Mutating a minibinder against the ribosomal processing protease Prp

The starting design was a helical minibinder of 94 residues, and it could not be placed with any confidence on its target, the ribosomal processing cysteine protease Prp from Bacillota. All structures and binding outcomes here were computed, and none was measured.

The target sequence: MIEIILYKRVAGNVGFCVSGHAGFEETGKDIVCASVSVLAINTVNAIKSFTDDRFSLQYDEDGKIDMMMKATLSPTSQVLLDTFELGMTSIYEEYGHDYINIKIEEV

The starting binder: MKFKSEKEVKEFFKKVLKEVDKEDPKTGEPYSNEEFANKMLKGKGGLSKEQFEENFKLHVKNAKKVFKKAKDPKKYLIFFLKLLKKLFIKLLKR

Backbone model:
Amino acid sequence: MIEIILYKRVAGNVGFCVSGHAGFEETGKDIVCASVSVLAINTVNAIKSFTDDRFSLQYDEDGKIDMMMKATLSPTSQVLLDTFELGMTSIYEEYGHDYINIKIEEV
Amino acid sequence: MKFKSEKEVKEFFKKVLKEVDKEDPKTGEPYSNEEFANKMLKGKGGLSKEQFEENFKLHVKNAKKVFKKAKDPKKYLIFFLKLLKKLFIKLLKR
Repeated sequence: MIEIILYKRVAGNVGFCVSGHAGFEETGKDIVCASVSVLAINTVNAIKSFTDDRFSLQYDEDGKIDMMMKATLSPTSQVLLDTFELGMTSIYEEYGHDYINIKIEEV
Repeated sequence: MKFKSEKEVKEFFKKVLKEVDKEDPKTGEPYSNEEFANKMLKGKGGLSKEQFEENFKLHVKNAKKVFKKAKDPKKYLIFFLKLLKKLFIKLLKR
């Protein structure tokens, strides 16, 4: 089970937390979990590469990624975070509750 | 697999999409990178064509890092690129 938290404020997405995925050696779930991790990693790296926006980032050995923007987001960061949300909801729609759980937290 | 040039990334992408198209009978109107960039953006300064291409390269690079430990990294990469294509098609339809 992959746990996704989308951090939101009134203006929209401001970050996310991805946790709960593990090794690549289990059945079908490993591929989906690994794909979620790549999408999360790419979102952080793209914000870092394409903007000067500041954010906090925490991660651990188990693949947890916890990221939150610190200030007003550039339009580019907004698009990147909205794309991450669409990716997560699309996976949820296709694979369902057995693979991914999405929670929204007002921050 | 290491990429030493932008040309190598583009050739790898073409090869993988060709394999994805063979395995998905609903494939594949080709999209230019400009079409992807324009449609992903909701009417305000989004990714340029160059930023969109670099973002795609980041997806491939990061996928290779994550899947390196898998027993069959090629299988995982192909699966991920199919997923990514489906996601981008959904973004283009929004």

With K86E and L87I, the binder was predicted to rank far above the starting design. It now took up a defined pose, with I87 on its fourth helix resting against target L39, T83, L86 and G87, a largely nonpolar patch suited to a branched hydrocarbon. Binder E86 lay near target E94, a pairing of like charges with no obvious benefit. The isoleucine was easier to rationalize, but the two effects could not be separated. This variant became the current lead.

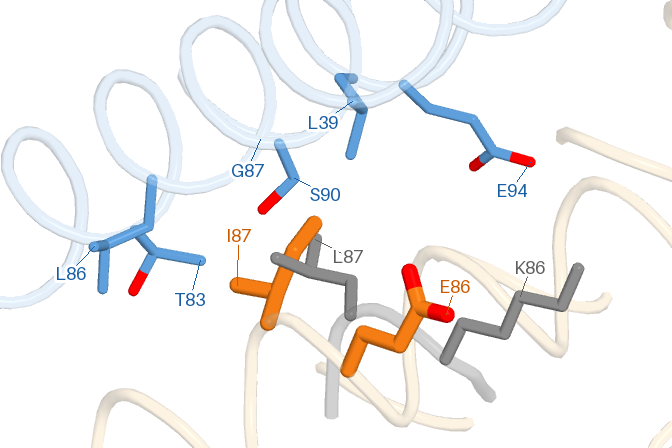
L87I and K86E, with old side chains in gray, new ones in orange, and target L39, T83, L86, G87, S90 and E94 in blue. In every panel, a dashed line is a polar contact in that particular model; the text counts only contacts that most of the models share.

Adding A63E and K82R brought a large loss of predicted affinity. In the current lead, binder A63 had only grazed target V38, as binder K82 had target E94, yet the variant had no reliable pose. A glutamate may have been too large and polar to sit beside the valine, though the arginine could also have contributed. Neither was kept.

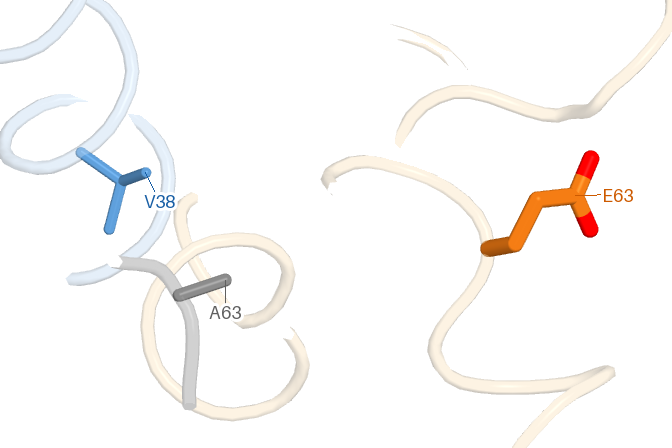
A63E beside target V38, with the variant laid onto the earlier design's pose.

My read on V66D and F67V was a large loss in modelled affinity. Both original side chains, on the binder's third helix, had covered target V38, and F67 also reached target A34. With one charged and the other shortened, the binder could no longer be placed confidently, plausibly because this patch needed nonpolar cover. The current lead stood.

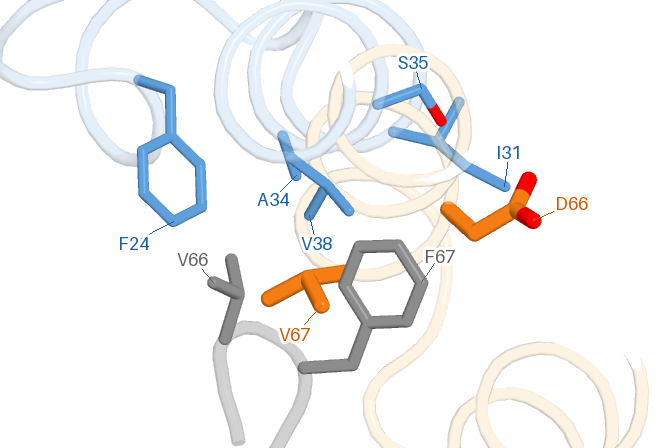
F67V and V66D overlaid on the earlier pose, near target I31, A34, S35 and V38.

For E54D and L58F, the computed verdict was a loss. Binder D54 still touched target F50, as the glutamate had. Binder L58 had lain against target N42, N45 and A46, whereas the phenylalanine met A46 and F50. Binder K75 picked up target I31, but binder L47 and Q51 lost their packing against target L80 and F50, respectively. The larger ring may have nudged the helix out of position, and the pair was dropped.

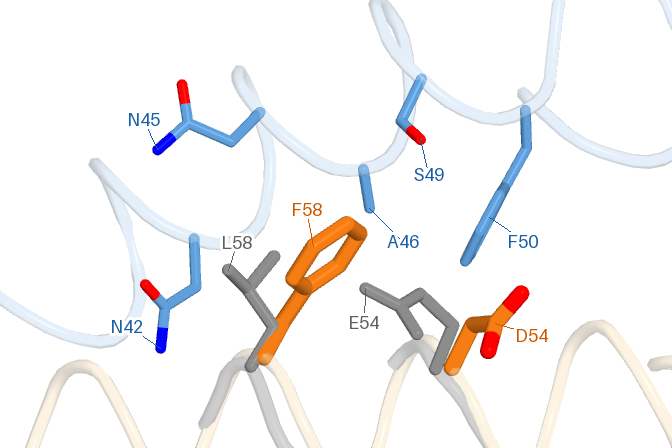
L58F and E54D with target N42, N45, A46, S49 and F50.

The variant carrying Q51Y and Y76V was predicted to fall far below the current lead. Binder Q51 had touched target F50 and hydrogen-bonded to target T76, while binder Y76 had leaned on target D30 and I31. No dependable pose remained, perhaps because two separate footholds were disturbed at once, and both mutations were discarded.

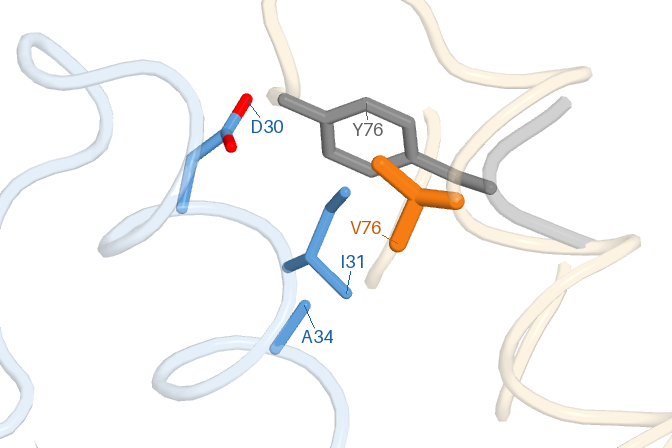
Y76V with target D30, I31 and A34.

As a result of E86H and F88T, much of the expected affinity was lost. The histidine removed the like-charge pairing with target E94 but only brushed target S90, and the threonine gave up binder F88's slight contact with target T83. Binder A63 and R94 gained packing against target V38 and L86, respectively, but R94 lost its packing and salt bridge with target D82, and binder Q51 its hydrogen bond to target T76. Those polar losses may have outweighed any relief from repulsion. The current lead was retained.

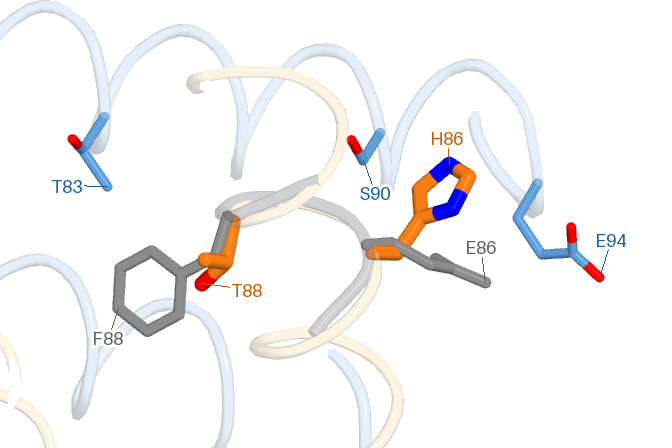
E86H and F88T with target T83, S90 and E94.

I read F80K and R94I as a steep drop in predicted affinity. Binder F80 had nestled against target S35, V38 and L39, and binder R94 had formed the salt bridge to target D82. The mutations put a charge where the target was mostly greasy and removed one where it had a partner. Either could explain why the pose became uncertain, and neither went forward.

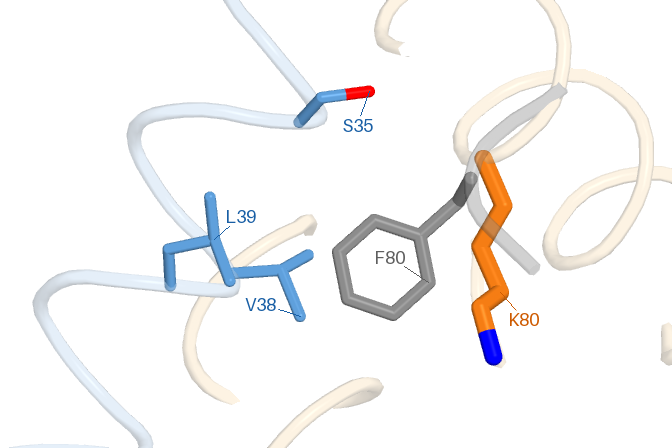
F80K superposed on the earlier pose, beside target S35, V38 and L39.

On H59L and I87Q, the modelled verdict was a heavy loss. Binder H59 had contacted target N42, and binder I87 had occupied the patch formed by target L39, T83, L86 and G87. The variant found no convincing placement and was set aside. I suspect that glutamine's amide suited this patch poorly, although the leucine was never tested alone.

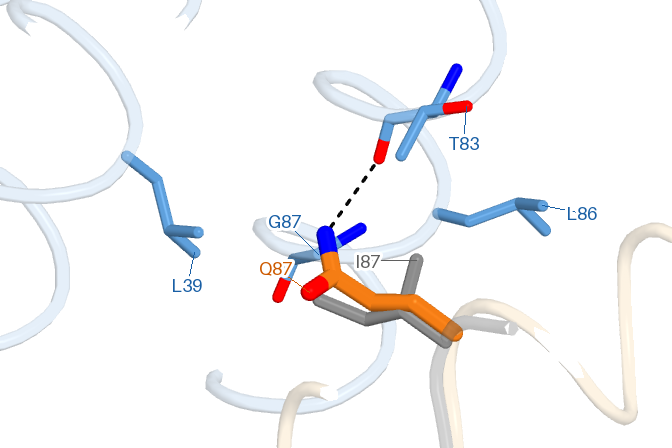
I87Q with target L39, T83, L86 and G87.

With L83Y, E86P and L91I, the binder ranked far beneath the current lead in the predictions. Binder L83 had met target I91, binder L91 had met target L86, and binder E86 had sat near target E94. All three belonged to the fourth helix, where proline would remove a backbone hydrogen bond and tyrosine would demand more room. Any of the changes might have caused the loss of a defined pose, and none was kept.

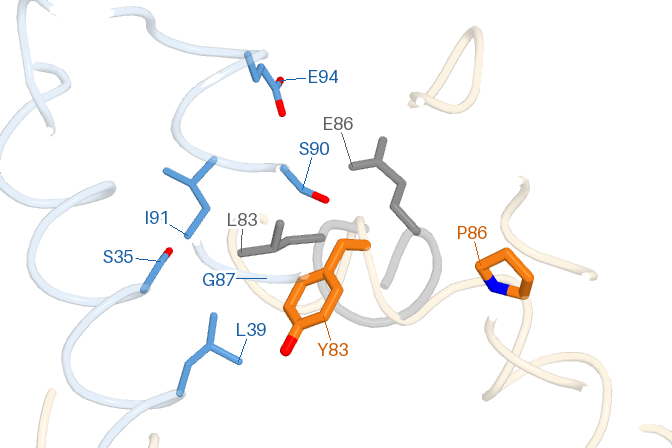
L83Y and E86P among target S35, L39, G87, S90, I91 and E94.

E54V and Y76M cost a great deal of predicted affinity. Binder E54 had rested on target F50, and binder Y76 on target D30 and I31, but the variant could not be positioned reliably. Methionine, like valine earlier, may have been a poor substitute for the flat tyrosine ring, though each came with a second mutation. The current lead stayed.

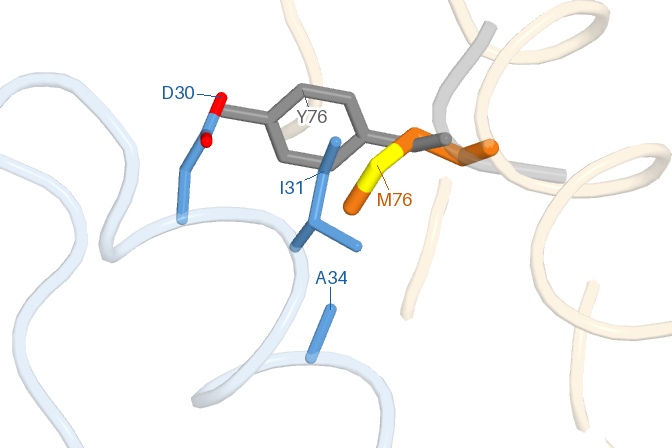
Y76M beside target D30, I31 and A34.

My reading of Q51L and K82Y was a large fall in computed affinity. Leucine could not reproduce binder Q51's side-chain hydrogen bonding near target T76, even if it suited the neighboring target F50. Tyrosine replaced a binder lysine that had only skimmed target E94. With no trustworthy pose, the cause remained open, and the variant was dropped.

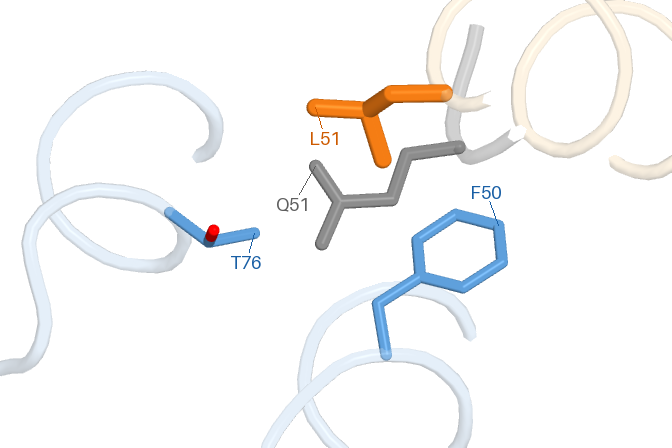
Q51L with target F50 and T76.

The predicted verdict on N55L and A63I was a large loss. Binder N55 had lain against target F50, and binder A63 had just reached target V38. Making both more hydrophobic left the binder without a settled pose, and neither mutation was retained. Together with the earlier glutamate, this suggested limited room at binder position 63, without proving it.

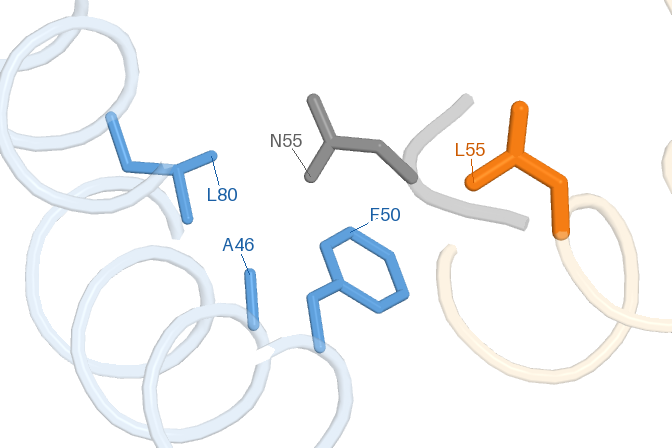
N55L laid onto the earlier pose, with target A46, F50 and L80.

With K42S, E53I and H59F, the binder was predicted to rank above the current lead. Binder F59 kept the histidine's contact with target N42, added a backbone hydrogen bond to it, and reached target L39. Binder N55 also gained a hydrogen bond to N42, and binder A63 settled against target V38, while binder Q51 left target F50. Binder positions 42 and 53 had no consistent target contact before or after. The ring plausibly extended the nonpolar interface, though its share was not isolated. All three mutations were carried forward.

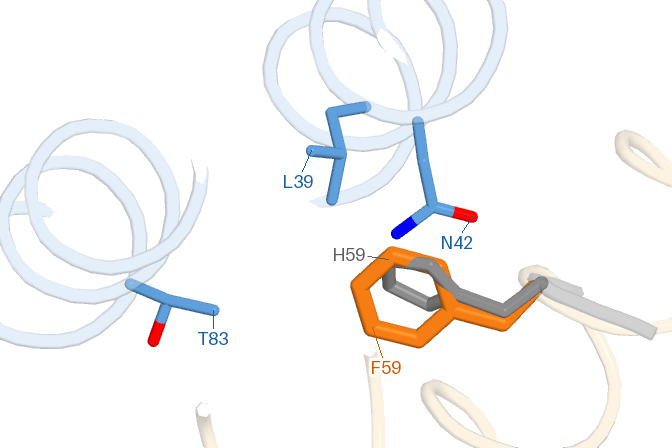
H59F with target L39, N42 and T83.

As a result of F36L and L92I, predicted affinity was gained. Neither position, on the binder's second and fourth helices respectively, made lasting contact with the target in either form. The only new contact was between binder L91 and target T83, so the interface explained little, and a change in the binder's internal packing was only a guess. This variant became the current lead.

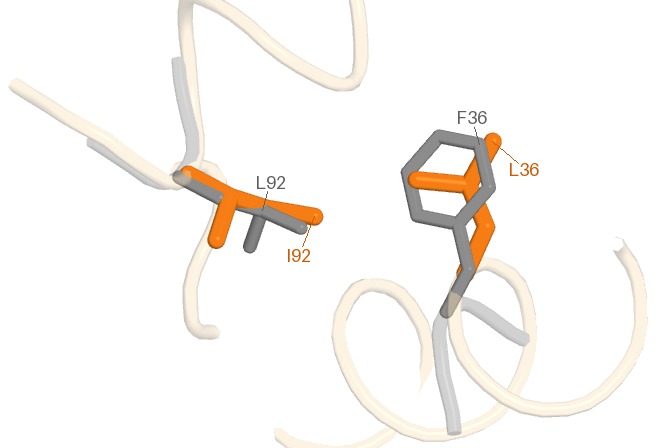
F36L and L92I, with no target residue close enough to be drawn.

I took F79P and E86P as a loss in modelled affinity. Binder F79 had spanned target I31, V32, S35 and Y95, of which the proline retained only I31. Binder P86 no longer approached target E94 and had no steady partner. Binder L58, V66 and L83 gained target F50, A34 and S90, respectively, but L58 left target N42, and binder I87 left target L39 and T83. Removing the ring and putting two prolines in one helix probably loosened the fit. Neither was kept.

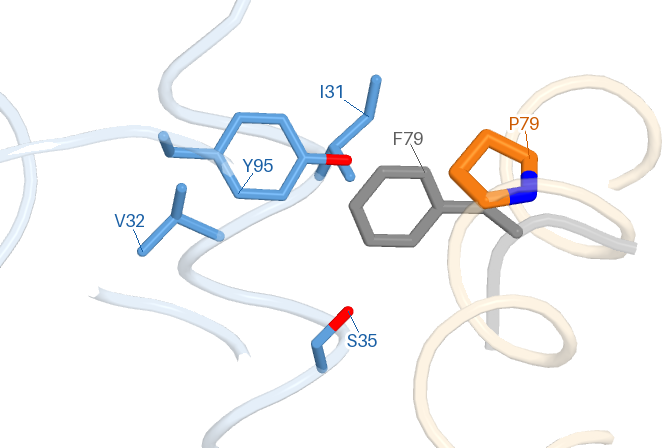
F79P with target I31, V32, S35 and Y95.

For V66M and F80I, the computed verdict was a severe loss. Binder M66 kept target V38 and added S37, while binder I80 held target S35 and L39 but fell short of V38. Binder F59 and K75 gained target V38 and I31, whereas binder L58, A63 and F79 lost target N42, V38 and V32, respectively. The packing around V38 seemed sensitive to shape as well as hydrophobicity. The current lead was unchanged.

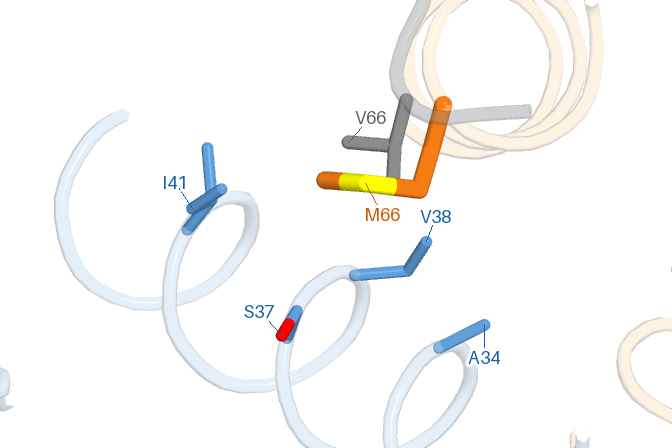
V66M with target A34, S37, V38 and I41.

With L47F and L91Y, the binder was expected to rank far below the current lead. In a binder loop, F47 added target L80 to the leucine's contact with target V79. Binder Y91 kept target L86 but lost T83, as did binder I87, and binder R94 stopped packing against target D82. The bulkier tyrosine may have lifted the end of the fourth helix, though the loop mutation could share the blame. Both were discarded.

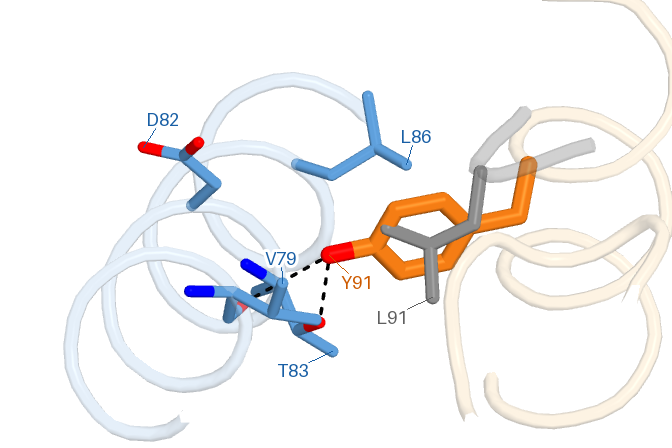
L91Y with target V79, D82, T83 and L86.

The best design overall therefore carried F36L, K42S, E53I, H59F, K86E, L87I and L92I. It was predicted to bind far better than the start, with a confidently modelled interface.

Its sequence: MKFKSEKEVKEFFKKVLKEVDKEDPKTGEPYSNEELANKMLSGKGGLSKEQFIENFKLFVKNAKKVFKKAKDPKKYLIFFLKLLKEIFIKLIKR

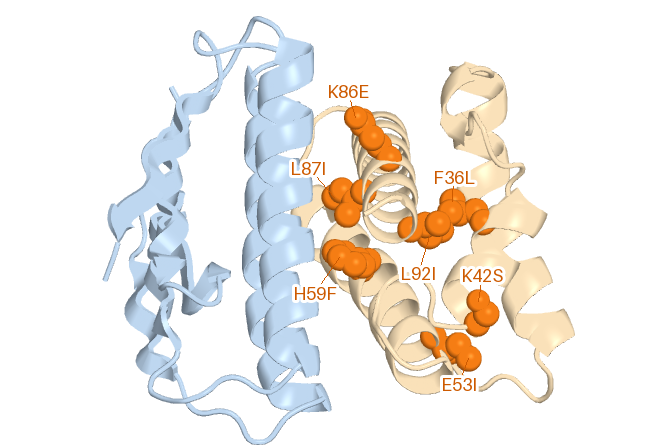
The whole final complex, with the target pale blue, the binder pale orange, and side chains that differ from the start as orange spheres.

The predictions favored a binder that laid the nonpolar faces of its third and fourth helices along the target's helices. Aromatic residues covered one region, with binder F59 on target L39 and N42, binder F67 and F80 around target V38, and binder Y76 and F79 around target I31. Binder A63 and V66 supplied compact side chains beside V38. Aliphatic residues covered much of the rest, with binder L58 on target N42, N45 and A46, binder L47 on target V79, binder L83 on target I91, and binder I87 and L91 on target T83 and L86.

Around that core, the favored design offered matched polar groups: amides at binder N55 and N62 for target N42, binder Q51 for target T76, and positive charges at binder K90 and R94 for target E93 and D82. Binder E86 remained despite the nearby target E94, since no variant replacing it came out ahead. Because mutations always came in groups, these preferences are inferences. With that caution, the predictions argued against charged or polar side chains in the nonpolar patches, prolines in the fourth helix, removal of the interface rings or polar anchors, and extra bulk at binder positions 58, 63, 66 and 91.